The target is a bacterial toxin with the sequence: MKPFRWSPEKNEIVKAERGMSFERIVVSIEAGGLLDILAHSNQAKYPGQRVLVVACDSYVYLVPFVEEEDYFFLKTVIPSRKATRDYLDQGETDAEK

The starting nanobody, numbered sequentially along the chain, is: QVQLQESGGGLVEAGGSLRLSCLGSGLNDDIDYTGWFRQAPGKEREFVASIILFGDNTNYADSVKGRFTISRDNAKNTVYLQMSSLKPEDTAVYYCAGPEDWDEYVWGQGTQVTVSS

Predicted structure:
Amino acid sequence: MKPFRWSPEKNEIVKAERGMSFERIVVSIEAGGLLDILAHSNQAKYPGQRVLVVACDSYVYLVPFVEEEDYFFLKTVIPSRKATRDYLDQGETDAEK
Amino acid sequence: QVQLQESGGGLVEAGGSLRLSCLGSGLNDDIDYTGWFRQAPGKEREFVASIILFGDNTNYADSVKGRFTISRDNAKNTVYLQMSSLKPEDTAVYYCAGPEDWDEYVWGQGTQVTVSS
């Protein structure tokens, strides 16, 4: 797997405003938290971007990224209610009854 | 078109309280983030508080911790900022912000809060 890179300035914004960091995302991926990789829903505006679906702290984050020759460049970290429900809906798993 | 509308600003004495409201429409339902920011004259806009609805994920700037509380009423599609123990230094235009398109925020028009000493 190519190494991950990101903007240090964006990382500070994400930490301060969303309580998450790219470092935490990478640690979660390495611990088996990568649930899926999707095409970006808006290819017209974000051509060639894909999205990592990452579980962290019992919640799901969407991480748009671009693949470069030598690394994956992470663009941002977006908390997602829908993805949390779709990938981590514990009611289905826990409701074995 | 995505629109955010702040309300609830006004003039209040130091030590007083106000509750700001952010009514949102057209935001991406998949993105679970709403924030409050403020800007005093001649200063840069600064982060105040944010909410990620599930998991009790709220974030506060150090300058407002313990005095401000962010909350949401999903039935009304509204995010609130309860401000208490207000200080003259809290005087600013307050904006709510939500994600429009991943990395881009939409901003409301702002509501003025003025705290008299």
């Amino acid at each position: 797997m190519k190494p991950f890179r990101w903007s240090p300035e964006k990382n500070e914004i994400v930490k301060a405003e969303r309580g998450m960091s790219f470092e935490r995302i990478v640690v979660s991926i390495e611990a088996g938290g990568l649930l899926d990789i999707l095409a970006h829903s808006n290819q017209a505006k974000y051509p060639g971007q894909r999205v990592l679906v990452v579980a962290c702290d019992s919640y799901v984050y969407l991480v748009p990224f671009v693949e470069e020759e030598d690394y994956f460049f992470l663009k941002t970290v977006i908390p997602s209610r829908k993805a949390t429900r779709d990938y981590l809906d514990q009611g289905e798993t826990d409701a074995e009854k | 078109q995505v629109q955010l509308q702040e309300s609830g600003g006004g003039l209040v004495e130091a030590g007083g309280s106000l509750r700001l409201s952010c009514l949102g429409s057209g935001l991406n339902d998949d993105i679970d983030y709403t924030g409050w920011f403020r800007q005093a004259p001649g200063k840069e806009r600064e982060f105040v508080a944010s909410i990620i609805l599930f998991g009790d994920n709220t974030n506060y700037a150090d300058s407002v911790k313990g005095r401000f509380t962010i909350s949401r009423d999903n039935a009304k599609n509204t995010v609130y900022l309860q401000m208490s123990s207000l200080k003259p230094e809290d005087t600013a235009v307050y904006y709510c912000a939500g994600p429009e398109d991943w990395d881009e925020y939409v901003w409301g028009q702002g509501t003025q809060v003025t705290v008299s000493s």

All structures and binding effects here were computed rather than measured, so they may be mistaken.

The first design carried D32E in CDR1. The original aspartate hydrogen-bonded to target Y59, paired backbones with P79 and lay against R81. The mutation was predicted to be deleterious. No reliable pose emerged, so there were no new contacts to read, but since the charge was unchanged, the extra side-chain length was the likely problem.

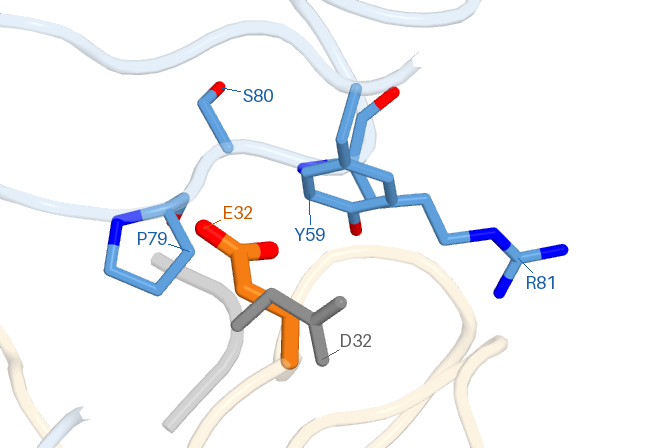
D32E beside target Y59, P79, S80 and R81, with the old side chain gray, the new one orange and target residues blue. Here and below, any dashes link polar atoms that lie close in one sampled model; the description keeps to bonds found in a majority of the models.

Next came N57Y/D101K. In CDR2, N57 only grazed target R18, while D101 in CDR3 had a salt bridge to target K45 and a hydrogen bond to Y46. The pair was predicted to impair binding. Y57 reached target G19, but K101 found no stable partner. Placing a lysine where an acid had faced K45 plausibly contributed, though neither mutation was tried alone.

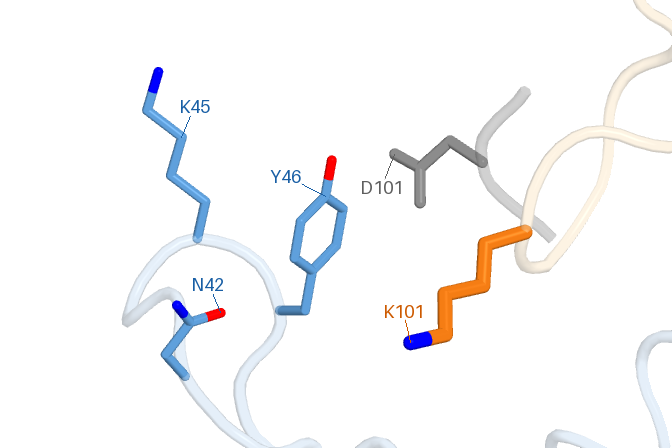
D101K with target N42, K45 and Y46.

Y33N/F54I replaced two aromatics, with Y33 in CDR1 resting on target R18 and F54 in CDR2 on target Y59 and R81. The result was a predicted loss. The complex could not be modelled with confidence, which left the cause unclear, and the starting sequence remained the working design.

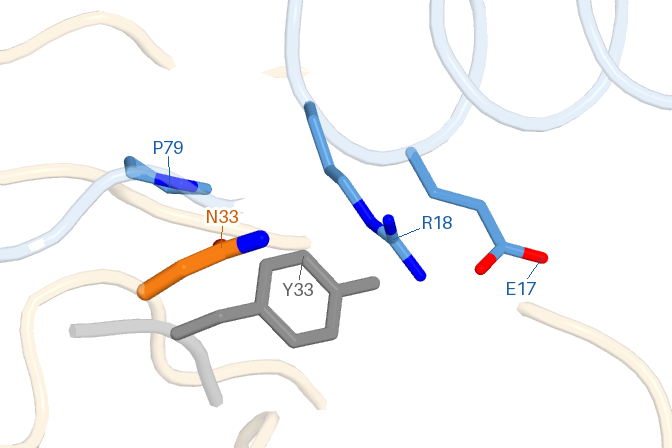
Y33N with target E17, R18 and P79.

F54G/P99L removed the ring lying against target Y59 and R81 and replaced a CDR3 proline that had no lasting contact. This combination was predicted to be beneficial and became the working design. G54 hardly reached the toxin, but L99 settled against target R18. Elsewhere, binder D103 gained a salt bridge to R18, W102 a hydrogen bond to target S41, and Y33 one to the backbone of target E17. The loops may have seated better, though either mutation could have been responsible.

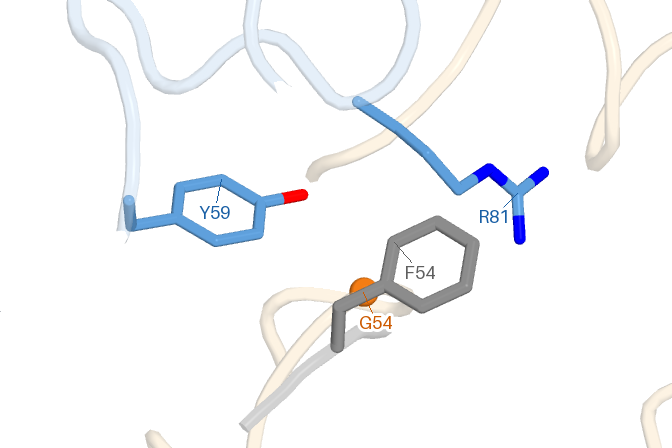
F54G with target Y59 and R81.

I52F/D103H altered a CDR2 isoleucine touching target Y59 and P79, and the CDR3 aspartate that now bridged to target K10 and R18 and hydrogen-bonded to T76. Together they were expected to reduce affinity. F52 kept P79 but traded Y59 for Y61, and H103 lay against target Y46 and P64 with no salt bridges. Losing an acid between two basic residues was a likely cost, although the bulkier F52 may have added to it.

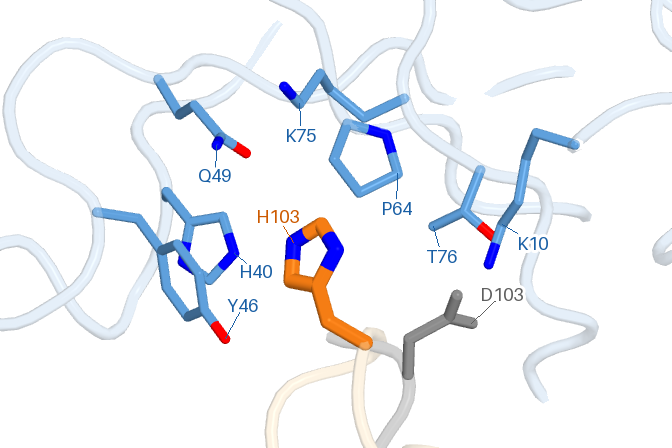
D103H with nearby target residues, including K10, Y46, P64 and T76.

L27V shortened a CDR1 residue that had no steady contact with the toxin. It was predicted to be neutral and was not kept. The valine made no contact either, as one would expect for a position away from the binding surface.

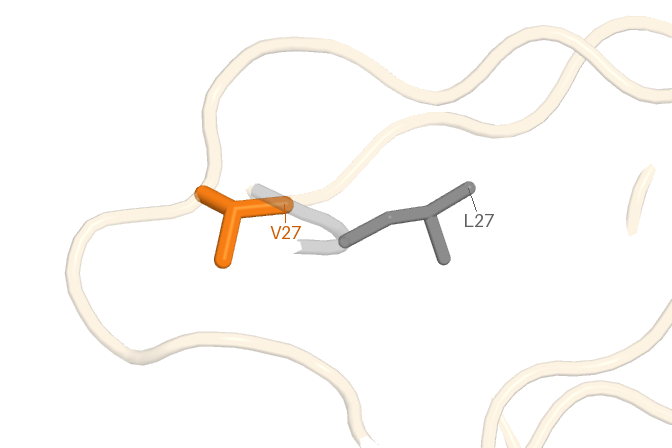
L27V, with the old binder overlaid on the new pose and no target residue near enough to draw.

Y33F removed the hydroxyl from a tyrosine that lay against target E17 and R18 and hydrogen-bonded to the E17 backbone. It was predicted to improve binding and joined the working design. F33 still touched both residues, while the hydrogen bond disappeared, as did the contact between binder L99 and R18. The contacts do not explain the gain, but they suggest that the hydroxyl was dispensable.

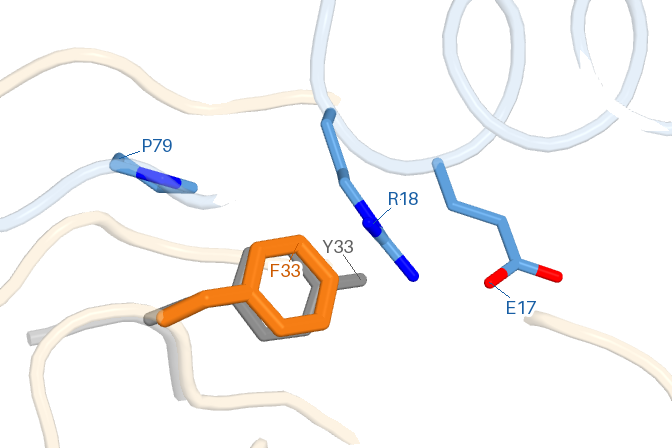
Y33F with target E17, R18 and P79.

S50D changed a CDR2 serine that hydrogen-bonded to the backbone of target E17. A large predicted loss followed. D50 made only marginal contact with E17 and R18, and binder F33 and N59 stopped resting against E17. A serine hydroxyl can donate a hydrogen bond to a backbone carbonyl, whereas a carboxylate cannot, and the added negative charge probably also repelled the glutamate.

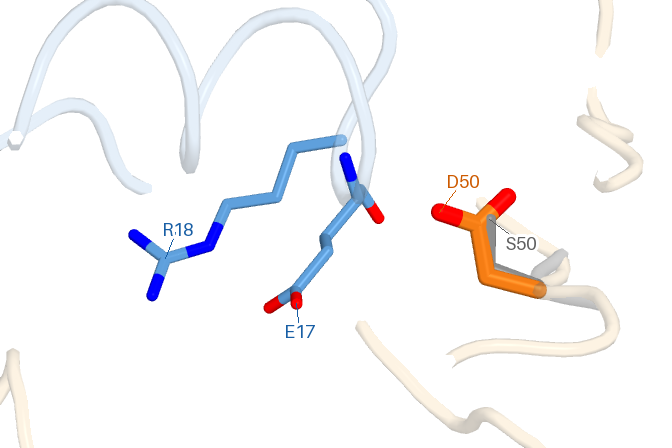
S50D with target E17 and R18.

In G54R/W102F, the old glycine just brushed target Y59 and R81, while the CDR3 tryptophan covered target H40, Y46, V51, L62, P64 and I78. The pair was predicted to be neutral and was not carried forward. R54 lay against Y59, and F102 kept much of the patch but gave up Y46 and V51. A smaller aromatic seemed to be tolerated, unless the arginine or a new salt bridge from binder D29 to target R81 masked a cost.

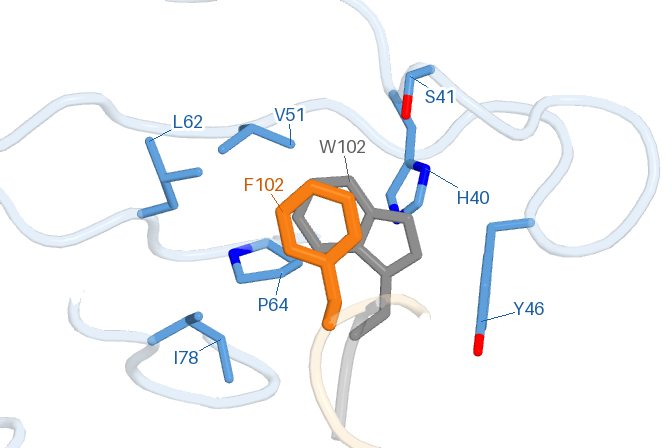
W102F with target H40, Y46, V51, L62, P64 and I78.

E100D/D101E swapped neighboring CDR3 acids. E100 had no persistent contact, and D101 by now only skimmed target Y46. The swap was expected to enhance affinity, and it became the working design. Both new residues stayed peripheral, with D100 near target I78 and E101 near S41 and I78. However, binder L99 regained target R18, D103 reached I78, and W102 moved from V51, L62 and P64 toward N42. Any benefit was probably indirect, arising from how the loop sat.

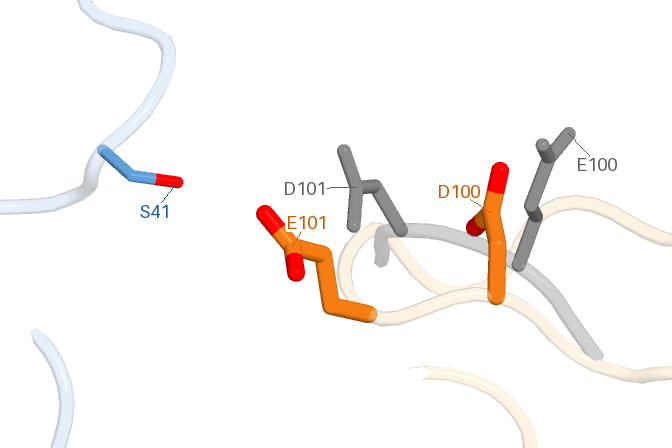
E100D/D101E with target S41.

D32E/L53M was built on that sequence. Binder D32 hydrogen-bonded to target Y59 and the backbones of S80 and R81, and L53 in CDR2 leaned on R81. The design was predicted to be strongly deleterious. E32 kept the R81 backbone bond but lost those to Y59 and S80, M53 scarcely met R81, and binder D29 lost its salt bridge to target R85. Together with the earlier single mutation, this suggested that glutamate was too long for the site.

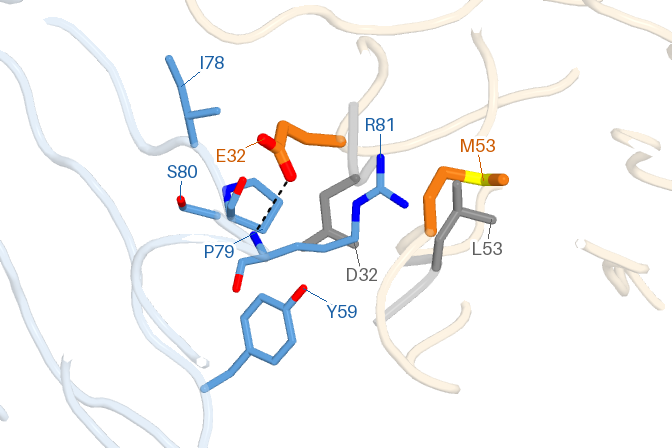
D32E/L53M with target Y59, I78, P79, S80 and R81.

G55I added a branched side chain to CDR2, where the glycine had been at the edge of contact with target Y59. No real change in binding was predicted, and the working design stayed as it was. I55 did lie against Y59, but binder N57 lost its hydrogen bond to the backbone of target R18, so the effects may have cancelled.

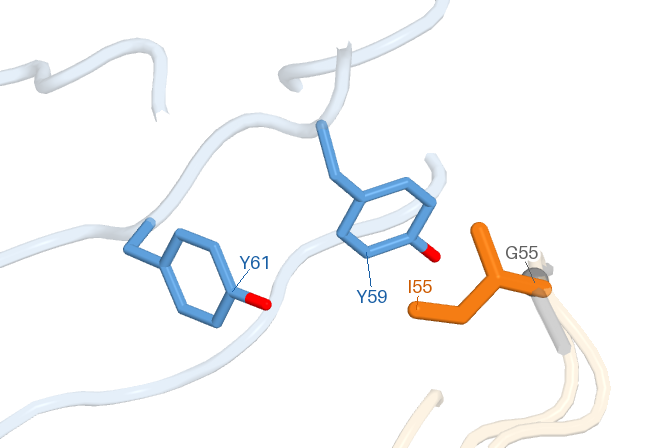
G55I with target Y59 and Y61.

L53I/N57R changed the leucine resting on target R81 and the asparagine bonded to the target R18 backbone. This was predicted to impair binding. R57 kept that bond and added one to target Y61, but I53 lost touch with the toxin, and binder D29 let go of target K82 and R85. The extra hydrogen bond apparently did not make up for the rearrangement around R81.

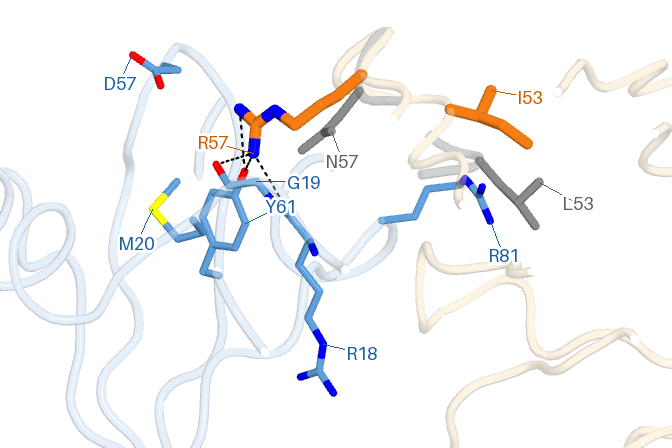
L53I/N57R with surrounding target residues, including R18, G19, Y61 and R81.

L53E/Y105K put charges in place of the leucine beside target R81 and a CDR3 tyrosine hydrogen-bonded to target E17. The predicted effect was neutral, so neither was kept. E53 formed a salt bridge with R81 and K105 formed one with E17, but K105 also sat close to the positive R18. That repulsion, along with the cost of pulling charged groups out of water, may have offset the new ion pairs.

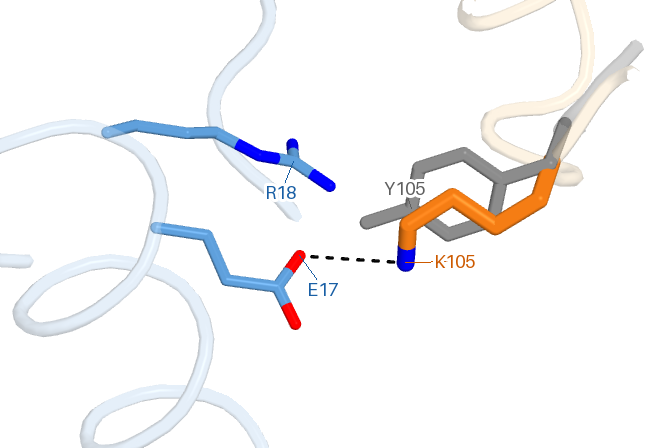
Y105K with target E17 and R18.

I31Y enlarged a CDR1 residue whose backbone hydrogen-bonded to target R81. It came out as a predicted loss. Y31 had no stable contact, and binder D29 slipped off target K82. Because the lost bond involved the main chain, the isoleucine may have mattered mostly for shaping the loop.

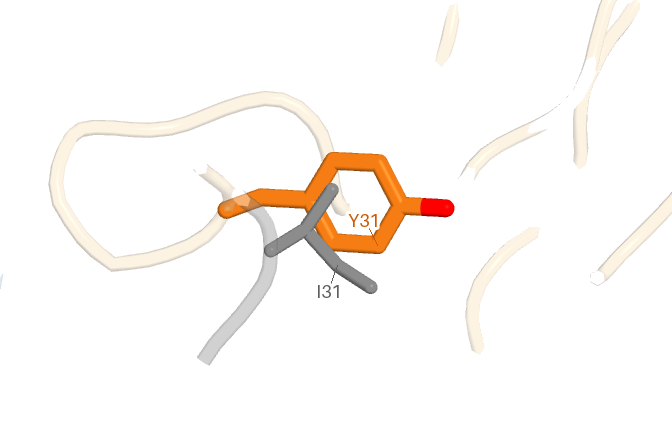
I31Y, with no target residue close enough to be shown.

F33N/E101N replaced the ring against target E17 and R18 and a glutamate on the fringe of target S41 and I78. It was predicted to leave binding about the same and was not adopted. N33 hydrogen-bonded to the E17 backbone and touched target P79, while N101 stayed marginal, near L62 and I78. In this setting, polar contact seemed able to stand in for the ring, and the charge at binder position 101 appeared unnecessary.

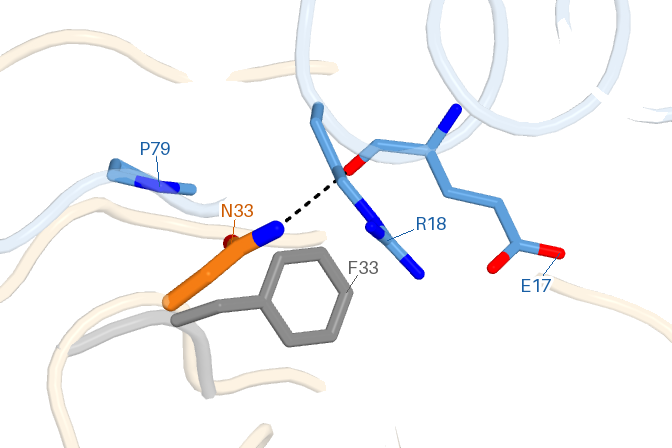
F33N with target E17, R18 and P79.

D32I/N59Q changed the aspartate bonded to target Y59, S80 and R81, along with the binder's N59 in CDR2, which hydrogen-bonded to the backbones of target E17 and G19. Affinity was expected to fall sharply. I32 merely touched target I78 and P79, and Q59 lay along E17, R18 and G19 without hydrogen bonds. Both sites had exchanged specific polar interactions for simple contact, and either could account for much of the loss.

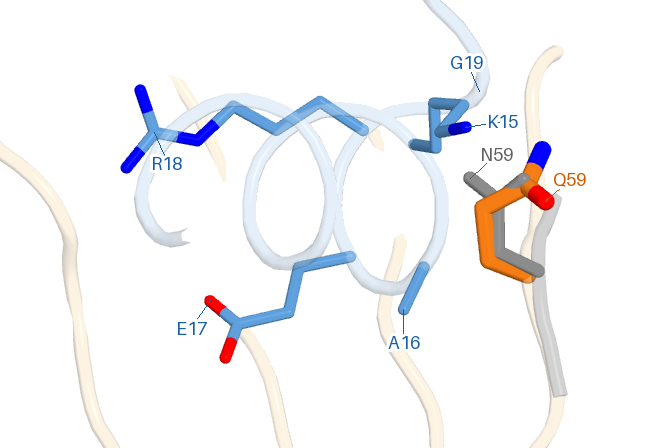
N59Q with target K15, A16, E17, R18 and G19.

G54I/Y105E replaced the glycine near target Y59 and R81 and the tyrosine bonded to target E17. The pair was predicted to impair binding severely. I54 touched Y59, E105 put a negative charge beside E17, and binder D32 lost its hold on target S80. Charge repulsion was a likely cause, though isoleucine at binder position 54 had also appeared in an earlier predicted loss and may have shared the blame.

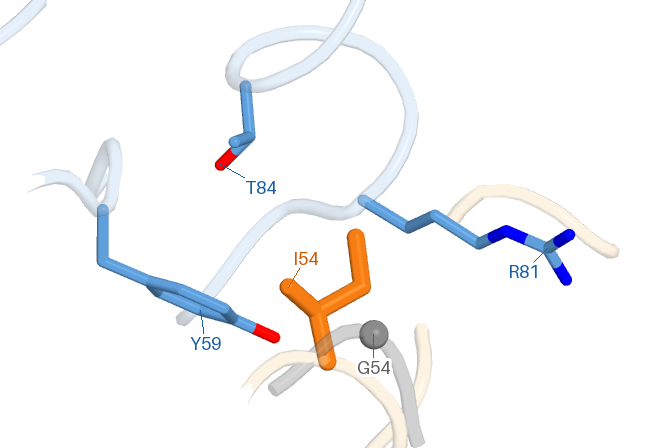
G54I with target Y59, R81 and T84.

D29N/D32E altered two CDR1 acids. D29 touched target K82 and formed a salt bridge with R85, while D32 held target Y59 and the S80 and R81 backbones. This was predicted to be highly deleterious. The uncharged N29 made no lasting contact, and E32 again lost the bonds to Y59 and S80. Poor fit at position 32 probably contributed, and the missing salt bridge may have compounded it.

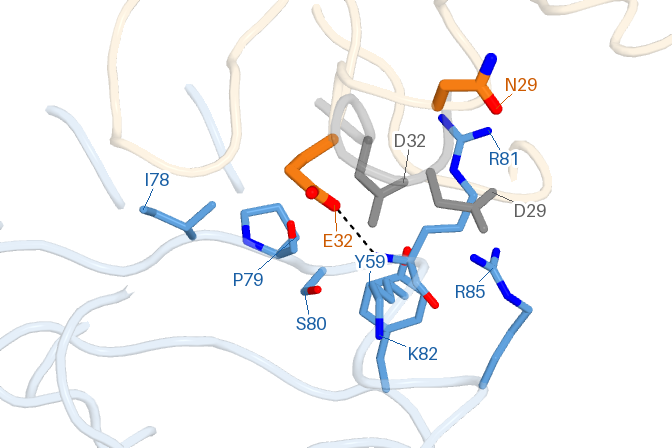
D29N/D32E with target Y59, P79, S80, R81, K82 and R85.

The best design overall carried Y33F/F54G/P99L/E100D/D101E. It had a confidently modelled interface and was predicted to bind far better than the starting nanobody. Its sequence is: QVQLQESGGGLVEAGGSLRLSCLGSGLNDDIDFTGWFRQAPGKEREFVASIILGGDNTNYADSVKGRFTISRDNAKNTVYLQMSSLKPEDTAVYYCAGLDEWDEYVWGQGTQVTVSS

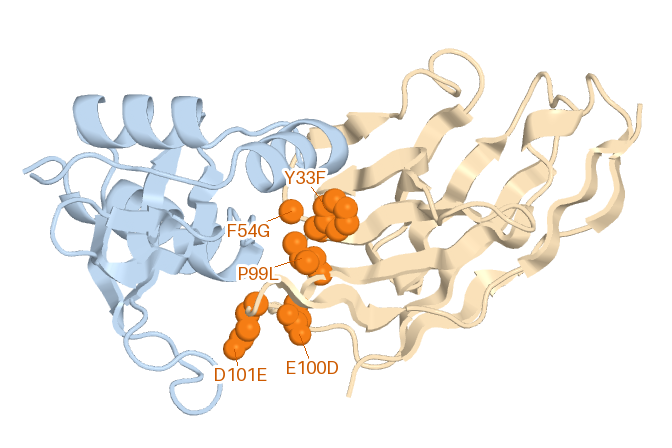
The whole final complex, with the target pale blue, the binder pale orange and side chains that differ from the start as orange spheres.

Against this toxin, the predictions favor short polar side chains that reach the target's backbone. The clearest cases were binder D32, bonding to target Y59, S80 and R81, and binder S50, bonding to target E17. Binder N59 played a similar role at E17 and G19, though it was never changed alone. Around target E17 and R18, the models favor nonpolar contact from binder F33 and L99, with framework F37 and F47 also against E17. Phenylalanine was preferred to tyrosine at 33, although asparagine was tolerated in one pairing.

The predictions also favor an aromatic at binder position 102, near target H40 and Y46, and acids facing the toxin's basic residues. These were binder D103 at K10 and R18, E104 at K45, and D29 at R85. Binder positions 27 and 55 appeared more forgiving.

The changes to avoid, on this computed evidence, are a longer or nonpolar residue at binder position 32, a tyrosine at 31, and a negative charge next to target E17, whether from 50 or probably from 105. Added contacts, even salt bridges, were not enough on their own to improve predicted binding.